The target is an SOS response-associated peptidase family protein from an uncultured Oscillibacter species.

Target sequence: RPMFRRSVMERRCVIPTTGFYEWGPDGEGKKRKYRFNLPGTRALYLAGLWNNFAEERKCVILTTAANASMEGIHDRMPVVLLREELERWVQDSGVATEILHRVPPELAVEALSGISENR

Starting binder: QSVEEYFTELYMKNGVSKKEAEALAKQLVEDFPGAKEMTVSELIEKYRISNPYGAGFSGPTVDVDDV

Predicted structure:
């Protein structure tokens, strides 16, 4: 993926969120919506890459293999940035590469009550 | 317009309640070094901060293994 390889080196961004959702099995043959966040903080910062498309700056979210906190729900998760990583993620491509390949932080999970028929 | 006010508004536009958006914007200012002394433009350019989202954001992704 040559376009994204250059973006990892040159066009990193931080995506502020409060968490993210994934659909996964509920253990009874249906799909259920789960919310994920970092324990002990309101904010969740995601690693992103940006590029310009038709003079619009657009970001994509980097994903990695899910860790144990998502076991049984989904096999991918976003690359989560810790507060102490934010500056170096943007400024240092070597550190950014290390962040992309370390085991992601463990997440808190909450099953949501409203199960959607859309899966 | 202050950094806190700017991000409070953006969080709210993305579905976050006002009270939570205010708390998140304050958290953002604490999480990015020097943010209290910057304009919104300076902060976004220095740390390359994209639009903030509530938990319901769904957008394009790229797998680290494909980079």
């Amino acid at each position: 993926r040559p376009m994204f390889r250059r973006s990892v080196m040159e066009r990193r961004c931080v995506i502020p969120t409060t968490g993210f959702y994934e659909w996964g099995p509920d253990g009874e043959g249906k799909k259920r919506k789960y919310r994920f966040n970092l324990p002990g903080t309101r904010a969740l910062y995601l690693a992103g890459l940006w590029n310009n498309f038709a003079e619009e700056r657009k970001c994509v979210i980097l994903t990695t293999a899910a860790n144990a906190s998502m076991e049984g729900i989904h096999d991918r998760m976003p690359v989560v940035l810790l507060r102490e990583e934010l500056e170096r993620w943007v400024q240092d491509s070597g550190v950014a590469t290390e962040i992309l390949h370390r085991v992601p932080p463990e997440l808190a999970v909450e099953a949501l009550s409203g199960i959607s028929e859309n899966r | 317009q202050s950094v806190e006010e700017y991000f409070t508004e953006l969080y709210m536009k993305n579905g976050v309640s006002k009270k939570e958006a205010e708390a998140l914007a304050k958290q953002l200012v604490e999480d990015f070094p020097g943010a209290k002394e910057m304009t919104v433009s300076e902060l976004i350019e220095k740390y390359r901060i994209s639009n903030p989202y509530g938990a319901g954001f769904s957008g394009p992704t790229v797998d680290v293994d494909d980079v």

Every structure and binding effect described here is a computer prediction, with nothing measured.

## Round 1: T61M and V62I

With T61M and V62I in its short strand, the binder is about as likely to bind, by the model, as the starting design, which remains the parent. M61 rests on target I61 and T63, as threonine does. I62 keeps valine's packing against target F4, V60 and L62 and its backbone hydrogen bonds to target I61 and T63. The extra bulk finds no new partners.

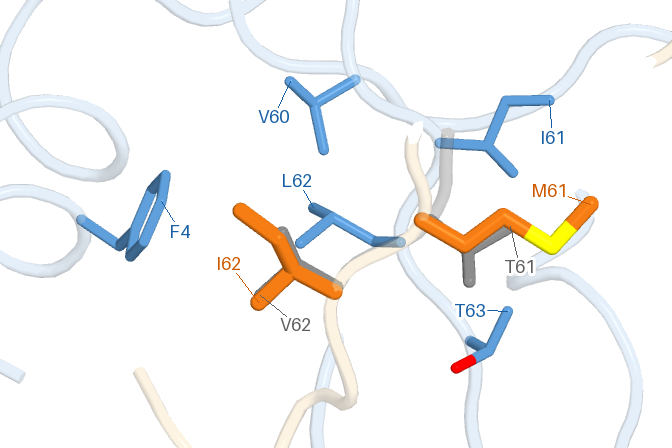
V62I and T61M beside target F4, V60, I61, L62 and T63, with old side chains gray, new ones orange and target residues blue. Here and below, any dashes link polar atoms that lie close in one sampled model; some don't hold up in repeat predictions, and the text doesn't count them.

## Round 2: E30D and G56K

E30D and G56K leave the predicted chance of binding unchanged, and neither is kept. Both positions are peripheral. D30 gains a hydrogen bond from its backbone to target R83, while K56, like the glycine, only grazes target Y21.

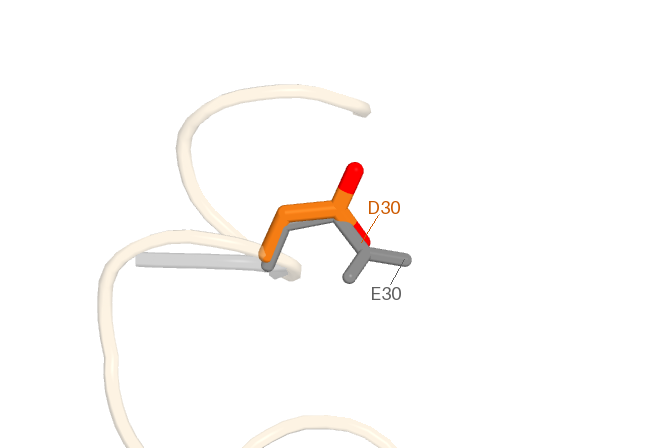
E30D, with no target residue near enough to be drawn.

## Round 3: A23V and L28Q

A23V and L28Q, both in the second helix, make binding less likely in the model. V23 loses alanine's contact with target R42, and Q28 leaves target P16 for target A43 and Y45. A polar amide may suit this surface less than leucine does, though either replacement could be responsible.

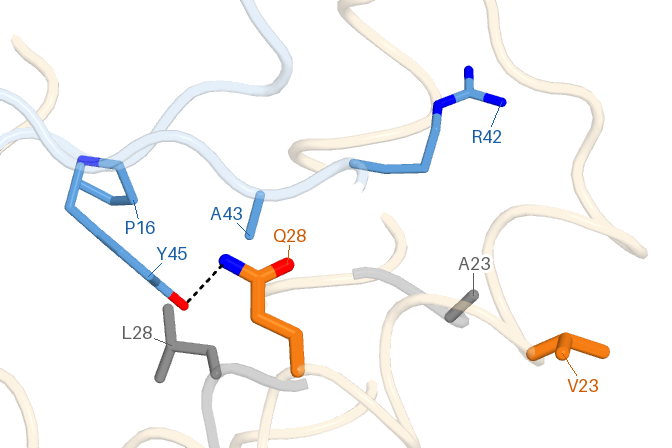
L28Q and A23V with target P16, R42, A43 and Y45.

## Round 4: E20A and A23Y

The model rates a binder carrying E20A and A23Y less likely to bind. Neither new residue holds a steady contact, so the old contacts with target R42, faint for E20, disappear. Farther away, binder Y53 loses its backbone hydrogen bond to target P16.

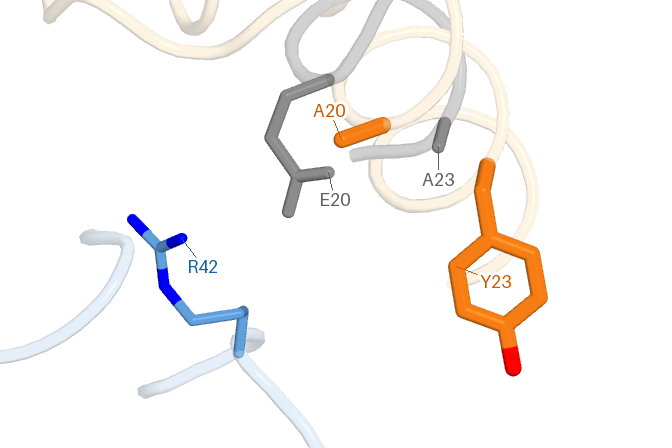
A23Y and E20A near target R42.

## Round 5: A55V and D63M

A55V with D63M lowers the modelled likelihood of binding. Alanine touches target Y21 and hydrogen-bonds through its backbone to target T18, whereas valine keeps neither contact. M63 lies against target R76 but cannot form aspartate's salt bridge. Both losses are plausible causes.

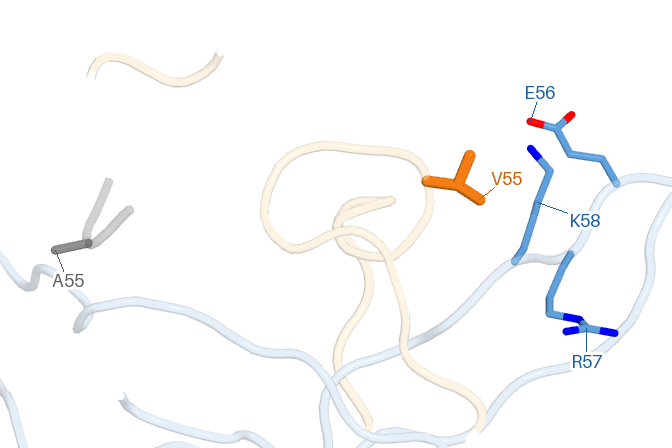
A55V with target E56, R57 and K58, the old binder laid onto the new pose.

## Round 6: L24K and D31E

After L24K and D31E, the binder is far less likely to bind, by the model. Leucine packs against target T18, R42 and A43, but lysine retains only the threonine. D31 hydrogen-bonds to target Y45 and forms a salt bridge with target R83. The longer glutamate abandons both for target T41, R42 and A43, and the binder shifts. Its new salt bridge to target R42 apparently does not compensate.

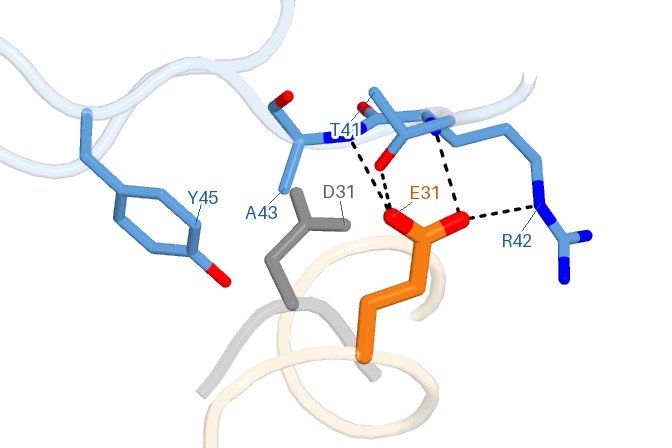
D31E with target T41, R42, A43 and Y45, the old binder laid onto the new pose.

## Round 7: D65E and V67F

D65E and V67F, in the tail, bring no real change in predicted binding. E65 gains a salt bridge with target R76, and F67 adds target R5, L49 and L62 to valine's partners, target F4 and V8. Binder F32 and V64 lose some packing, which may offset this. The parent stays.

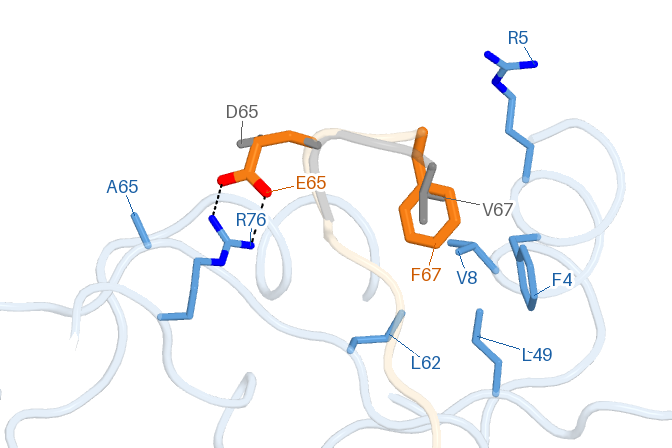
V67F and D65E among target F4, R5, V8, L49, L62 and R76.

## Round 8: E20I and D31E

Pairing E20I with D31E makes binding much less likely, by the model. I20, like the glutamate, merely brushes target R42. E31 keeps the hydrogen bond to target Y45 and still touches target R83, but the salt bridge is gone. This suggests that side-chain length matters at position 31 as well as charge.

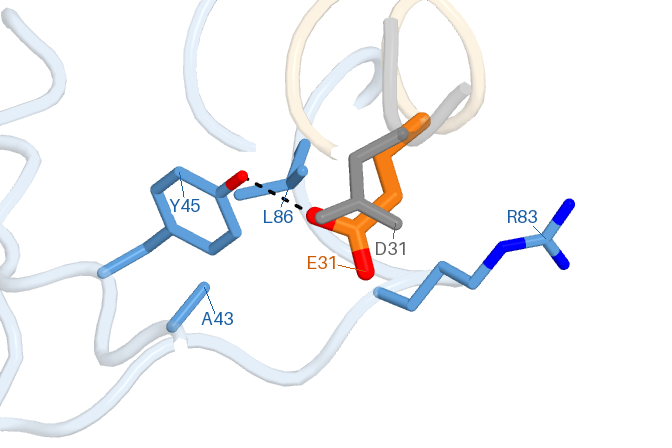
D31E with target A43, Y45, R83 and L86.

## Round 9: L28K and D63E

The predicted chance of binding falls sharply with L28K and D63E. K28 leaves target P16, hydrogen-bonds to the backbone of target T17 and rests on target Y45. E63 loses target R76 despite keeping its charge. As in round 3, a polar residue at 28 accompanies a setback, but the lost salt bridge could contribute too.

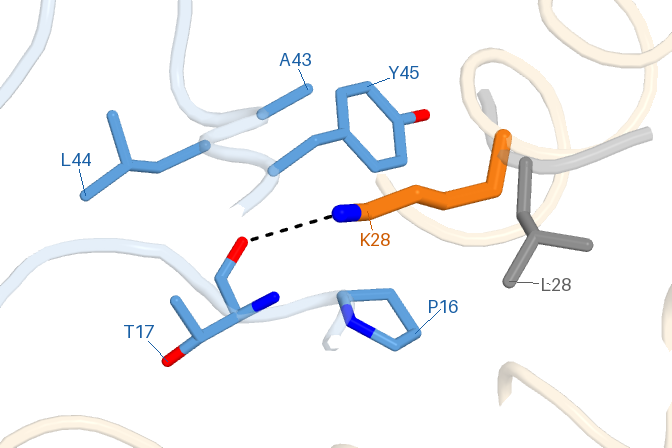
L28K with target P16, T17, A43, L44 and Y45.

## Round 10: E20Y and D63N

E20Y and D63N give a binder about as likely to bind as the parent, by the model, and are not retained. Y20 has no steady contact. N63 trades the salt bridge with target R76 for a hydrogen bond, so the charge itself seems dispensable here.

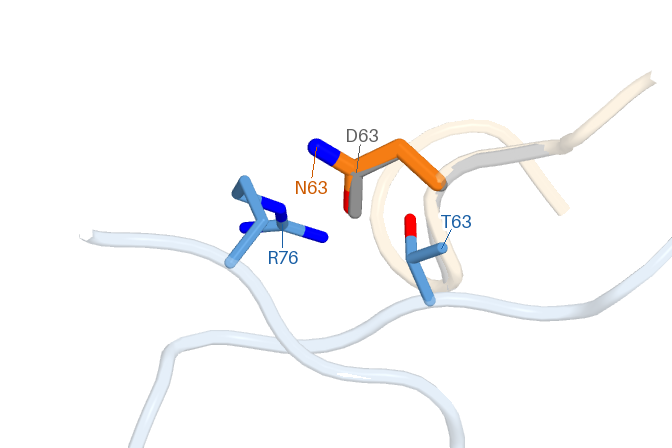
D63N beside target T63 and R76.

## Round 11: D31L and S50Y

With D31L and S50Y, the model finds binding far less likely. L31 packs against target R83 and L86 but can make none of aspartate's polar bonds. Y50 keeps the backbone pairing with target V14, loses serine's side-chain hydrogen bond to it, and moves from target I15 to target R57 and C59. Binder F32 also slips off target V14 and Y45. The ring may be too large, though its effect cannot be separated from that of D31L.

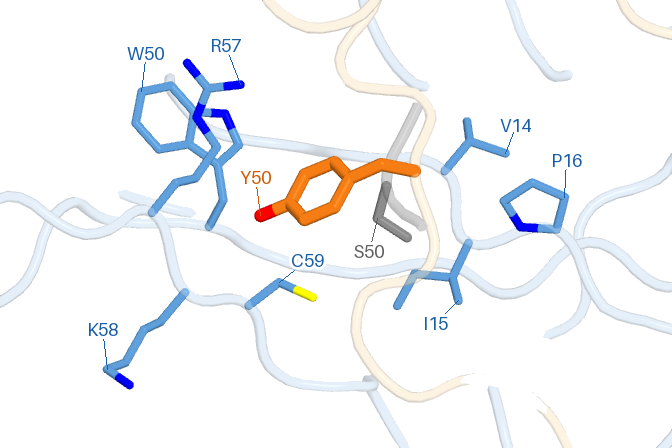
S50Y with target V14, I15, P16, W50, R57 and C59.

## Round 12: E20T and D31N

E20T plus D31N is less likely to bind, by the model. The binder shifts: N31 leaves target Y45 and R83 for target R57 and C59, while T20 leaves the vicinity of target R42 to hydrogen-bond with target E87 and Q91. Asparagine has aspartate's size without its charge, so both properties may help hold the helix in place.

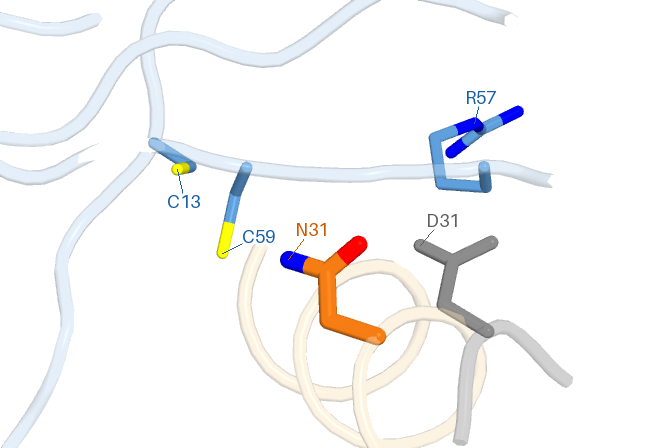
D31N with target C13, R57 and C59, the old binder laid onto the new pose.

## Round 13: G54N and T61V

The model sees little difference after G54N and T61V, and the parent stands. N54 gives up only glycine's faint contacts with target T17, T18 and G19. V61 packs against target I61 and T63 as before, suggesting that threonine's hydroxyl is unnecessary.

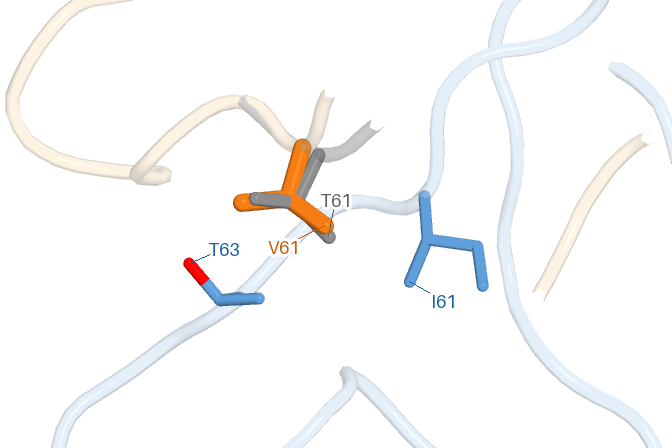
T61V against target I61 and T63.

## Round 14: D31E and D66E

Combining D31E and D66E reduces the predicted likelihood of binding. E66 replaces packing against target R1 with a backbone hydrogen bond to it. E31 again holds target Y45 without a salt bridge to target R83. Every glutamate tried at 31 loses that bridge and accompanies a decline, which implicates it, although it is never tested alone.

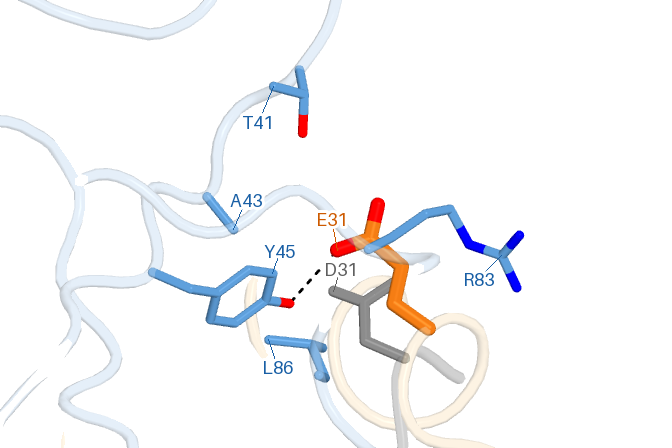
D31E with target T41, A43, Y45, R83 and L86.

## Round 15: A23E and I49K

A23E together with I49K leaves the binder much less likely to bind, by the model. E23 loses alanine's contact with target R42 and finds no steady partner. K49 still touches target P16, but its binder neighbours R48 and S50 lose their backbone hydrogen bonds to target V14. A branched, nonpolar residue at 49 may help keep this stretch aligned.

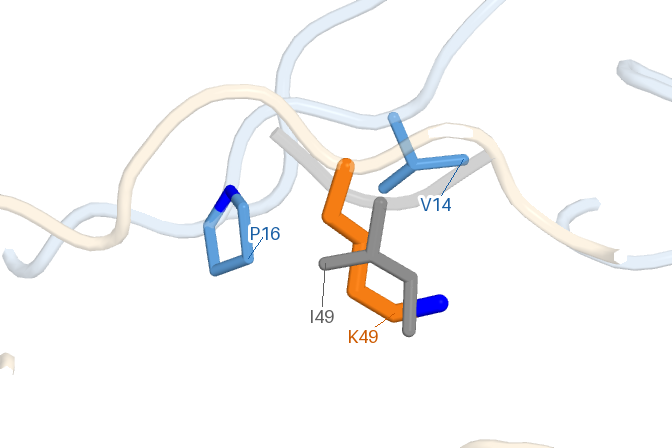
I49K beside target V14 and P16.

## Round 16: Y53W and D63S

Binding is predicted to be neither more nor less likely with Y53W and D63S, so neither is adopted. W53 keeps tyrosine's contacts with target I15 and P16 and reaches target I61, but loses the backbone bond to target T18. S63 hydrogen-bonds to target R76, again suggesting that a short polar residue suffices.

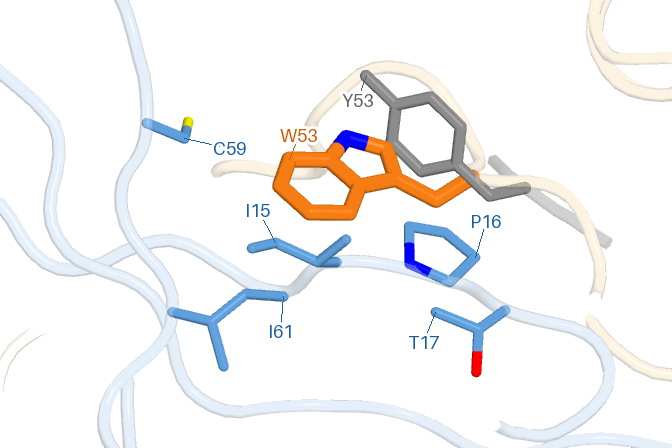
Y53W with target I15, P16, T17, C59 and I61.

## Round 17: A23E and S50A

A23E and S50A make the binder more likely to bind, by the model, and this design becomes the parent. E23 now forms a salt bridge with target R42. A50 gives up serine's side-chain hydrogen bond and its contact with target I15, but keeps the backbone pairing with target V14 and packs against target C13 and C59. A methyl group may suit this nonpolar spot better than a hydroxyl. The contrast with round 15 shows that the result with A23E depends on the accompanying replacement.

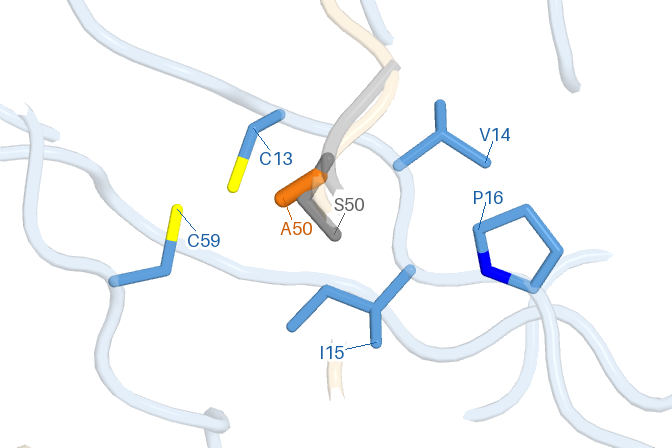
S50A with target C13, V14, I15, P16 and C59.

## Round 18: Y53I and G59L

Adding Y53I and G59L to the new parent makes binding more likely still, by the model, and both are kept. In that parent, neither Y53 nor G59 has a steady contact. I53 packs against target I15 and T17, with hydrogen bonds from its backbone to target P16 and T17, while L59 covers target I61. Both plausibly help by pairing nonpolar surfaces. Binder E20 takes over the salt bridge with target R42 from E23.

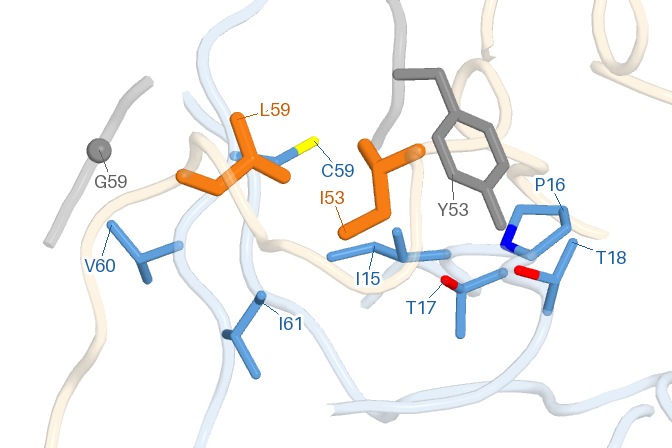
Y53I and G59L with target I15, P16, T17, V60 and I61.

## What the predictions favor

The best design comes from round 18 and carries A23E, S50A, Y53I and G59L. By the model, it is far more likely to bind than the start, and its interface is predicted with confidence.

Final binder: QSVEEYFTELYMKNGVSKKEAEELAKQLVEDFPGAKEMTVSELIEKYRIANPIGAGFSLPTVDVDDV

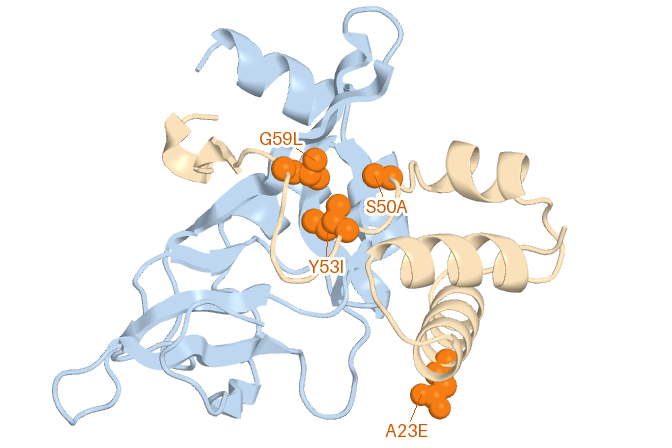
The final complex, with the target pale blue, the binder pale orange and side chains that differ from the start as orange spheres.

The predictions favor a binder that pairs its backbone with two stretches of the target: binder residues 48–54 along target V14 to T17, and binder residues 60–64 along target I61 to T63. Around these, the preferred side chains are nonpolar, with small A50, branched I49 and I53, and F57 and L59 over target I61. Binder V62 and V67 cover the patch around target F4, where larger replacements bring no predicted gain.

On the second helix, the model favors aspartate at 31 for target Y45 and R83, leucines at 24 and 28, and an acidic residue within reach of target R42. Position 63 appears to need only a short side chain that can bond to target R76.

The replacements to avoid are any at 31, lysine at 24 or 49, polar residues at 28, valine or tyrosine at 23, tyrosine at 50, valine at 55, and long side chains at 63. Because all replacements come in pairs, each of these preferences is an inference.